# Reworking a nanobody interface on an ABM domain-containing protein

Target, an ABM domain-containing protein: MDGTGRIGRLMMMRAQPGRGSELADALVRVAEGLRGFPGCELYLVSQDRSAPDTVRVTEVWADEAAAQAALAAPAADSTAPSVNDVLAMLAGPPERVDVVPLGGVGAGDAGR
Starting nanobody, 112 residues: EVQLVESGGGLVQAGGSLRLSCVASGITSIVKFYAWYRQPPGNERDWVATILGGLTKYADSVKGRFTVSRDNAKNTLYLQMNSLEPEDTATYYCWDFNPNIWGQGTLVTVSS

Predicted structure:
């Protein structure tokens, strides 16, 4: 803990075969539902160019409590998929790496 | 704080059966996404089975032989392992997607 309290997550999700773009679209809708959510500093969805069924999410949160509140919250948009809807599209469990955000360009102003 | 404790491992002859348990203590996730993994000696951890609510998925190597289930009232995840083979020898870990925690593992040894 070096004074910021920020946390990061690197998520890799492998969709069921042929459903990569559907998964990516669903995750973008999740990201759109997080607009203005307290403590959400980055939620970037990326589809792997060479493996379109693989989708990655880079997350930065102000603290663990903000990240937990986002998972516990009802969908902010009634058309946005739930966490369970997303997980049901996967071929296996997501891979999650918890990280400490150190800084950078484009991750909001936290840490500047 | 949530802890996961696996039990039920041991030595069994090929063709035998074991039932593993994973008991969660503390506050568990409202996201009911759990998995079993295994780590064969000298190898990386491999996914075995996933349960999401009532939906189950299995690695090809265990389909038809292993069954994952959960008793929500007891906060206990189970893995019923039938028709065990020497290749099933591994330390078995349970995993709770949120808050992304692992048990300490239970060793299963299948002898010929």
């Amino acid at each position: 803990m070096d004074g910021t309290g920020r946390i990061g997550r690197l998520m890799m999700m492998r969709a069921q075969p042929g459903r990569g773009s559907e998964l990516a679209d669903a995750l973008v809708r999740v990201a759109e539902g997080l607009r203005g959510f307290p403590g959400c500093e980055l939620y970037l969805v990326s589809q792997d160019r060479s493996a379109p069924d693989t989708v990655r999410v880079t997350e930065v949160w102000a603290d663990e409590a903000a990240a937990q509140a986002a998972l516990a919250a009802p969908a902010a948009d009634s058309t946005a998929p739930s966490v369970n809807d997303v997980l049901a599209m996967l071929a296996g469990p997501p891979e999650r790496v918890d990280v400490v955000p150190l800084g950078g360009v484009g991750a909001g102003d936290a840490g500047r | 704080e949530v802890q996961l404790v696996e039990s039920g491992g041991g030595l069994v002859q090929a063709g035998g059966s074991l039932r593993l348990s994973c008991v969660a203590s503390g506050i568990t996730s409202i996201v009911k996404f759990y998995a079993w993994y295994r780590q064969p000696p000298g190898n990386e951890r491999d996914w075995v089975a996933t349960i999401l609510g009532g939906l189950t998925k299995y690695a090809d190597s265990v389909k038809g032989r292993f069954t994952v289930s959960r008793d929500n009232a007891k906060n206990t995840l189970y893995l019923q392992m039938n028709s065990l083979e020497p290749e099933d020898t591994a330390t078995y870990y349970c995993w709770d997607f949120n808050p992304n925690i692992w048990g300490q593992g239970t060793l299963v040894t299948v002898s010929s």

Residues are numbered sequentially along each chain as shown, not by an antibody scheme. No laboratory measurement stands behind this account: a structure prediction model supplies the complexes, and its own rating of the interface decides how each effect is called.

The target offers a greasy patch with a polar rim. Leu71, Ala72, Val83 and Leu87 lie on its helices, and a loop running from Leu90 to Pro94 sits beside them. Gln68, Arg96 and Asp98 add polar and charged groups. In the starting model, the binder's Ile30, Val31 and Phe33 (CDR1) and Leu52 (CDR2) cover the helices, with Phe33 also reaching Pro93 and Pro94. Framework residues Tyr37 and Trp47 rest on the loop, and Lys57 (CDR2) hydrogen-bonds to the backbone of Leu90. From CDR3, Trp95 meets the two prolines, Phe97 covers Met11 and Pro94, Asn98 hydrogen-bonds to Gln68, and Asn100 hydrogen-bonds to Asp98 while lying against Arg96. This design is the first reference.

Variant 1. If this binder is edited by proline in place of Ile30, methionine in place of Phe33 and valine in place of Pro99, it is predicted to bind the target about as strongly. Pro30 loses most of the contact with the target's Ala72, but Met33 still covers Leu87, Pro93 and Pro94. Position 99 has little contact either way. Methionine is also nonpolar, which probably lets it stand in for phenylalanine here. The reference is unchanged.

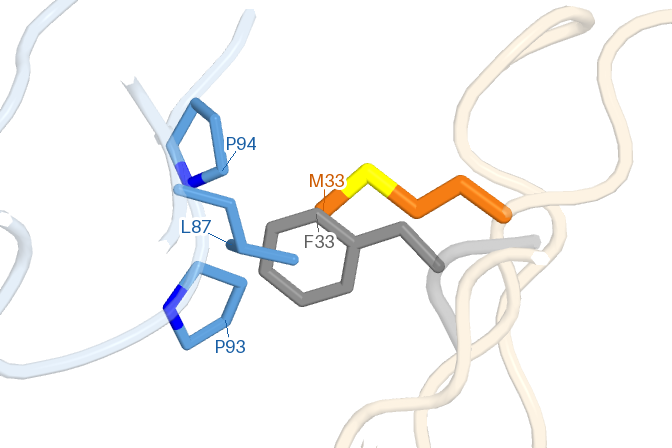
Phenylalanine 33 (gray) and its methionine replacement (orange) beside the target's Leu87, Pro93 and Pro94 (blue). The close-ups each come from a single predicted structure, whose polar contacts are dashed; the discussion ignores those that don't recur across predictions.

Variant 2. For binding to the target, phenylalanine in place of Leu52 together with valine in place of Lys57 is predicted to be very harmful. In the reference, Leu52 touches the target's Leu87 and Lys57 hydrogen-bonds to the backbone of Leu90. The model finds no reliable placement for the variant. Valine's side chain cannot form a hydrogen bond, a likely part of the loss, though the larger Phe52 may share the blame. The reference stays.

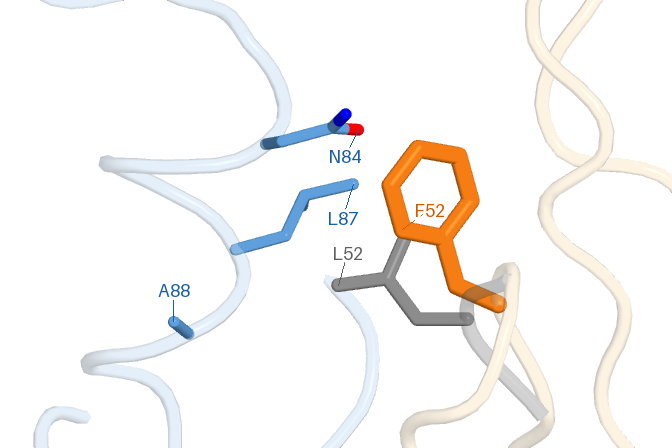
Phenylalanine in place of Leu52, with the target's Asn84, Leu87 and Ala88.

Variant 3. In this model, phenylalanine in place of Trp95, serine in place of Asn98 and serine in place of Asn100 appear to leave the binder much worse at binding the target. Trp95 covers Pro93 and Pro94, while the two asparagines hydrogen-bond to the target's Gln68 and Asp98. With all three changed, the docked arrangement becomes uncertain. Serine is shorter than asparagine, so it may fall short of those partners. The reference is kept.

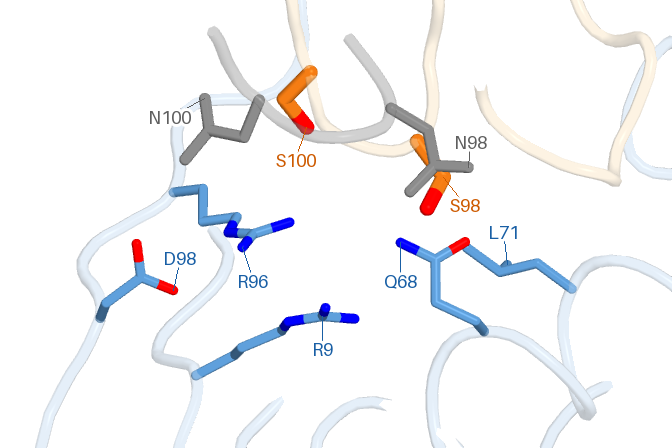
Serines in place of Asn98 and Asn100, near the target's Arg9, Gln68, Leu71, Arg96 and Asp98.

Variant 4. If this binder is edited by proline in place of Ile30, glutamine in place of Phe33 and tryptophan in place of Phe97, it is expected to bind the target far less strongly. Phe33 faces Leu87, Pro93 and Pro94, and Phe97 faces Met11 and Pro94; the variant has no dependable pose to compare. Pro30 also appears in variant 1 at no clear cost, so suspicion falls on the other two. Polar glutamine probably suits this greasy surface poorly. The reference does not move.

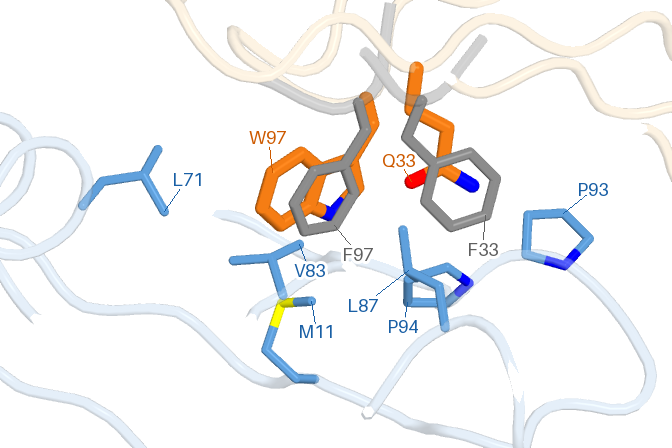
Tryptophan in place of Phe97 and glutamine in place of Phe33, with the target's Met11, Leu71, Val83, Leu87, Pro93 and Pro94.

Variant 5. For binding to the target, tryptophan in place of Phe33, asparagine in place of Phe97 and serine in place of Asn98 are together predicted to be very harmful. The reference has Phe33 on Leu87 and the prolines, Phe97 on Met11 and Pro94, and Asn98 bonded to Gln68. None of these can be traced with confidence afterward. Asparagine at 97 replaces a greasy ring with a small polar group, a plausible contributor. The reference remains.

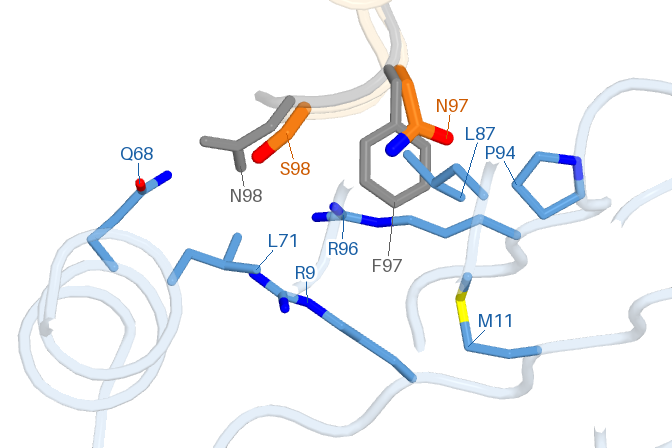
Serine in place of Asn98 and asparagine in place of Phe97, laid onto the earlier design's pose, with the target's Arg9, Met11, Gln68, Leu71, Leu87, Pro94 and Arg96.

Variant 6. In this model, arginine in place of Phe33, leucine in place of Lys57 and methionine in place of Trp95 appear to leave the binder much worse at binding the target. The old side chains cover Leu87 and the prolines and hold the backbone of Leu90; the new ones have no settled position. Arginine would put a positive charge against a nonpolar patch, and leucine cannot replace lysine's hydrogen bond. Either could matter. The reference stands.

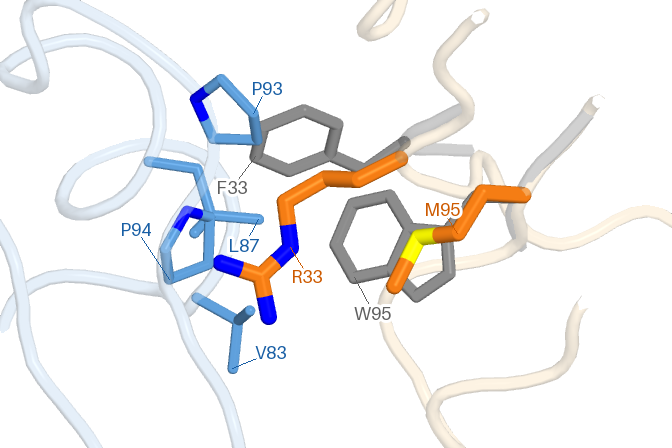
Arginine in place of Phe33 and methionine in place of Trp95, laid onto the earlier design's pose, with the target's Val83, Leu87, Pro93 and Pro94.

Variant 7. If this binder is edited by histidine in place of Leu52, phenylalanine in place of Leu55 and glutamine in place of Lys57, it is predicted to bind the target far more strongly. His52 keeps Leu87, adds Val83 and hydrogen-bonds to the target's Asn84. Phe55 covers Leu87 and Ala88, where Leu55 has no steady contact. Gln57 preserves the bond to the backbone of Leu90. The added contacts probably help, but the three shares cannot be separated. All three substitutions carry forward in the new reference.

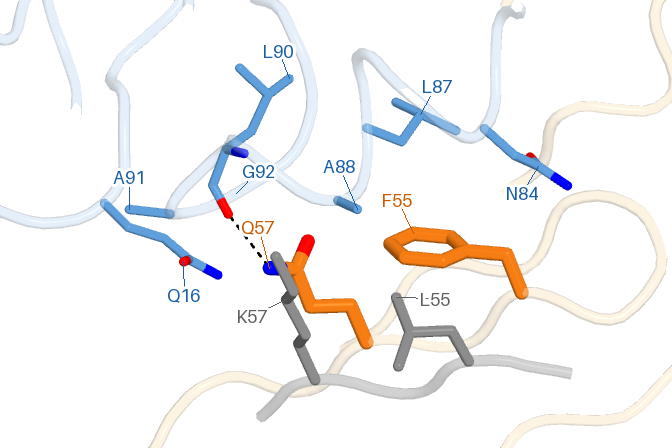
Glutamine in place of Lys57 and phenylalanine in place of Leu55, with the target's Gln16, Asn84, Leu87, Ala88, Leu90, Ala91 and Gly92.

Variant 8. For binding to the target, glycine in place of Phe55, proline in place of Phe97 and leucine in place of Asn98 are predicted to be very harmful. In the reference, Phe55 covers Leu87 and Ala88, Phe97 touches Met11, Leu71 and Arg96 and makes a backbone hydrogen bond to Arg96, and Asn98 lies on Leu71. The variant's pose is too uncertain to read. Glycine has no side chain to cover the helix, one likely loss among several. The reference holds.

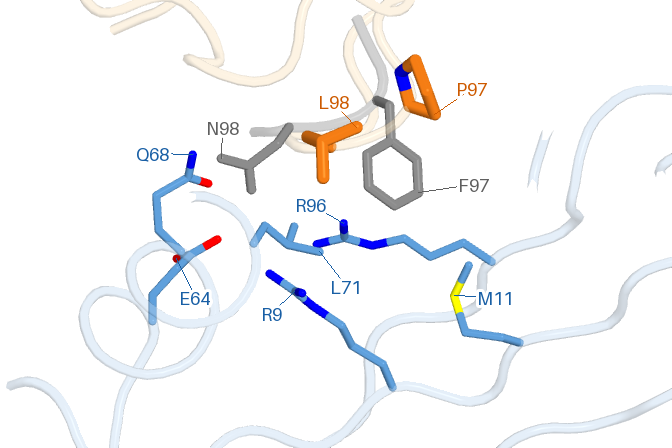
Leucine in place of Asn98 and proline in place of Phe97, with the target's Arg9, Met11, Glu64, Gln68, Leu71 and Arg96.

Variant 9. In this model, glutamine in place of Ile30, tyrosine in place of Asn98 and histidine in place of Asn100 appear to leave the binder no better or worse at binding the target. Gln30 only grazes Gln68 and Ala72. Tyr98 gives up Leu71 but lies on Gln68 and hydrogen-bonds to the target's Arg9 and Glu64. His100 stays against Arg96, exchanging the bond to Asp98 for one to Arg96's backbone. Gains and losses may simply offset. The reference is retained.

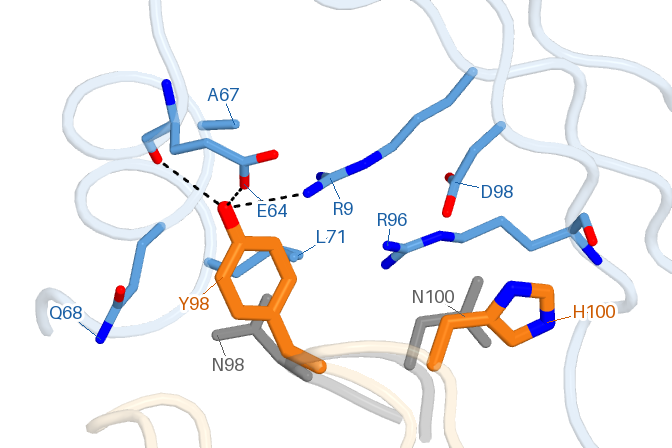
Tyrosine in place of Asn98 and histidine in place of Asn100, with the target's Arg9, Glu64, Ala67, Gln68, Leu71, Arg96 and Asp98.

Variant 10. If this binder is edited by leucine in place of Phe33, phenylalanine in place of Gln57 and asparagine in place of Trp95, it is expected to bind the target far less strongly. Leu33 touches only Pro94, and Asn95 loses Trp95's already slight contact with the prolines. Phe57 covers Leu90, Ala91 and Gly92, but its side chain cannot hydrogen-bond to the Leu90 backbone as Gln57 does. That lost bond may outweigh the added surface. The reference is not replaced.

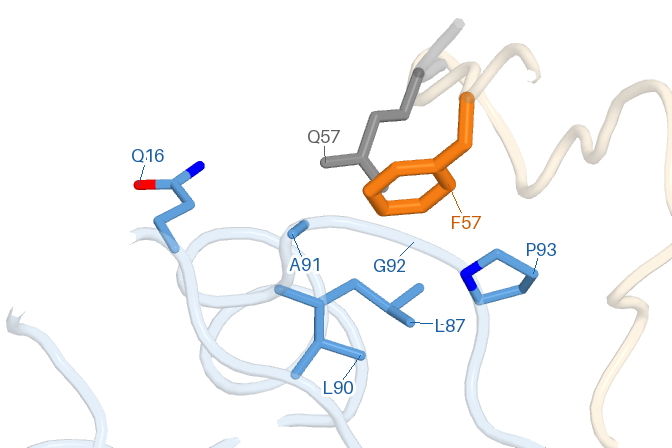
Phenylalanine in place of Gln57, with the target's Gln16, Leu87, Leu90, Ala91, Gly92 and Pro93.

Variant 11. For binding to the target, leucine in place of Phe33 together with serine in place of Pro99 is predicted to be beneficial. Leu33 keeps Leu87 but gives up both prolines, and position 99 has no steady contact before or after. Elsewhere, Phe97 moves from Arg96 to Pro94, and Asn98 gains a backbone hydrogen bond to Arg96. Leucine's smaller size may let CDR3 settle differently, though this remains a guess. Both substitutions join the reference.

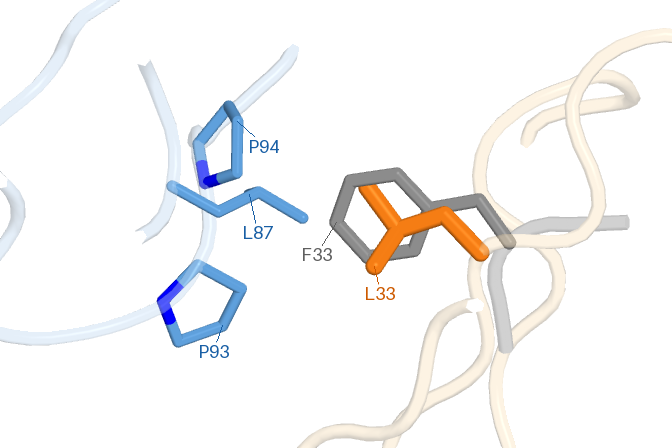
Leucine in place of Phe33, with the target's Leu87, Pro93 and Pro94.

Variant 12. In this model, asparagine in place of Thr50, threonine in place of His52 and tryptophan in place of Gln57 appear to leave the binder much worse at binding the target. Thr50 makes only slight contact with Pro93, but His52 touches Val83 and Leu87 and bonds to Asn84, and Gln57 bonds to the backbone of Leu90. No confident placement survives. Tryptophan is far bulkier than glutamine, which may not suit this spot. The reference stays put.

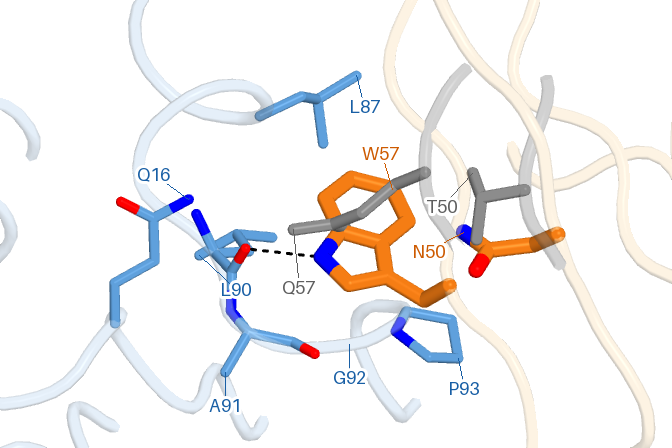
Tryptophan in place of Gln57 and asparagine in place of Thr50, with the target's Gln16, Leu87, Leu90, Ala91, Gly92 and Pro93.

Variant 13. If this binder is edited by phenylalanine in place of Leu33, methionine in place of Tyr34 and isoleucine in place of Thr56, it is predicted to bind the target less strongly. Phe33 still covers Leu87, and positions 34 and 56 have no steady contact in either model. The visible losses are indirect: Val31 leaves Leu71 and Phe97 leaves Pro94. The contacts do not show which substitution is responsible. The reference is unaltered.

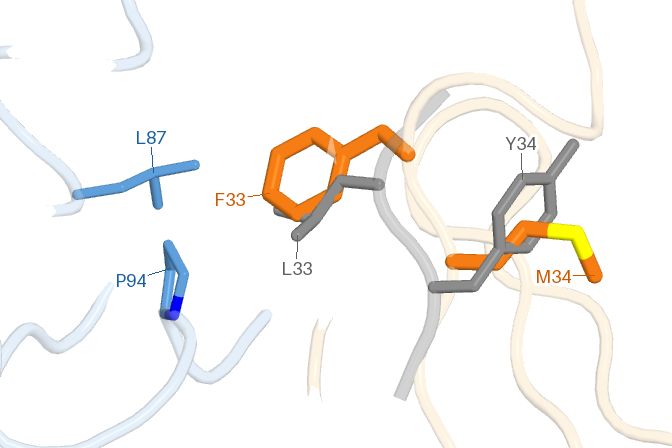
Phenylalanine in place of Leu33 and methionine in place of Tyr34, with the target's Leu87 and Pro94.

Variant 14. For binding to the target, aspartate in place of Thr28, asparagine in place of Lys32 and aspartate in place of Gly54 are together predicted to be beneficial. None of these positions has a steady contact with the target, before or after. Phe97 regains Arg96, and Asn98 regains Leu71 and adds a backbone hydrogen bond to Gln68, while Val31 loses Leu71. The substitutions make the binder more negatively charged, but the contacts do not explain the gain. All three enter the reference.

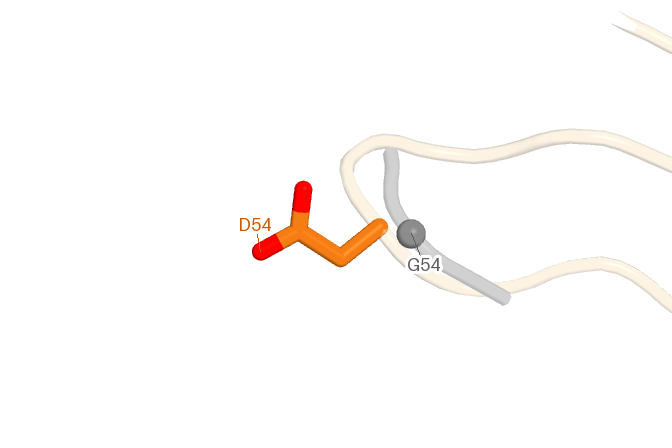
Aspartate in place of Gly54, with no target residue close enough to be drawn.

Variant 15. In this model, glutamine in place of Trp95, valine in place of Phe97 and glycine in place of Asn100 appear to leave the binder much worse at binding the target. Val97 touches only Pro93, losing Met11, Pro94 and Arg96 along with the backbone bond to Arg96. Gly100 loses Arg96 and Asp98, and Gln95 has no steady contact. Asn98 also drops Gln68 and Leu71. Valine and glycine are probably too small to fill these places. The reference persists.

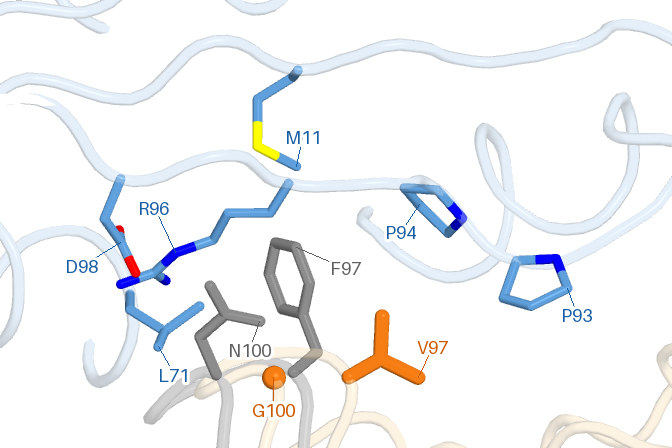
Valine in place of Phe97 and glycine in place of Asn100, with the target's Met11, Leu71, Pro93, Pro94, Arg96 and Asp98.

Variant 16. If this binder is edited by leucine in place of Ala35, tyrosine in place of Phe97 and isoleucine in place of Asn98, it is expected to bind the target less strongly. Leu35 gains Pro93 while Tyr37 loses it. Tyr97 keeps Met11 and Arg96 but trades Pro94 for Leu71. Ile98 lies on Gln68 and Leu71 without the backbone hydrogen bonds that Asn98 makes to Gln68 and Arg96. Losing those bonds may cost more than the new greasy contacts return. The reference is unchanged.

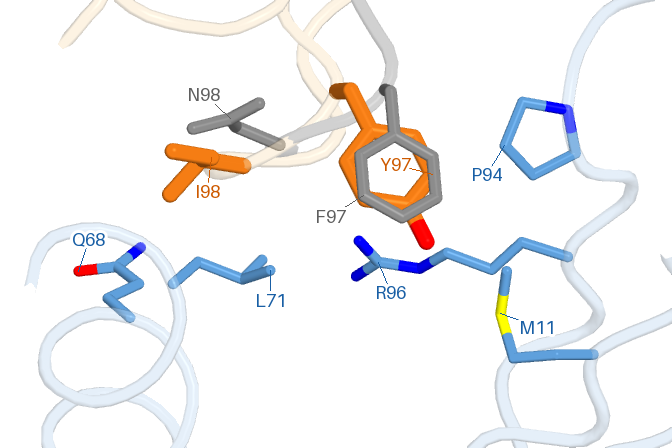
Tyrosine in place of Phe97 and isoleucine in place of Asn98, with the target's Met11, Gln68, Leu71, Pro94 and Arg96.

The best design overall is therefore the reference set by variant 14, which also contains the substitutions of variants 7 and 11. It is predicted to bind far more strongly than the starting nanobody.

Final nanobody: EVQLVESGGGLVQAGGSLRLSCVASGIDSIVNLYAWYRQPPGNERDWVATIHGDFTQYADSVKGRFTVSRDNAKNTLYLQMNSLEPEDTATYYCWDFNSNIWGQGTLVTVSS

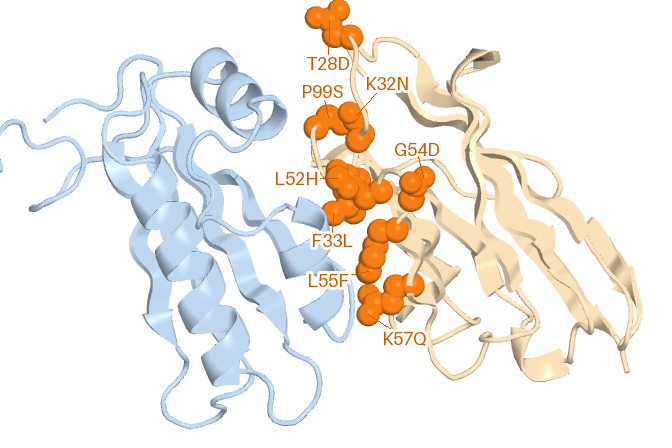
The whole final complex, with the target pale blue, the binder pale orange and the side chains that differ from the start shown as orange spheres.

What does this target want from a binder? The predictions favor a nonpolar side chain at 33 to cover Leu87. Leucine is in the best design and methionine is tolerated, while glutamine, arginine and tryptophan appear only in failing combinations. In CDR2, they favor His52 and Phe55 on the helix, although these arrived together. Position 57 seems to need a side chain that can hydrogen-bond to the backbone of Leu90: lysine and glutamine serve, whereas valine, leucine, phenylalanine and tryptophan all sit in much weaker variants.

In CDR3, the predictions favor keeping Phe97 against Met11, Pro94 and Arg96, since every replacement tried there accompanies a loss. Trp95 is also best kept, despite its light contact. Asn98 and Asn100 suit the polar rim; tyrosine and histidine are tolerated there together, but serine at both, leucine or isoleucine at 98, and glycine at 100 come with losses. Position 30 looks forgiving. Substitutions at 28, 32 and 54 help as a group for reasons the contacts do not reveal. Because nearly every lesson comes from combined substitutions, each is best treated as a hypothesis to test one residue at a time.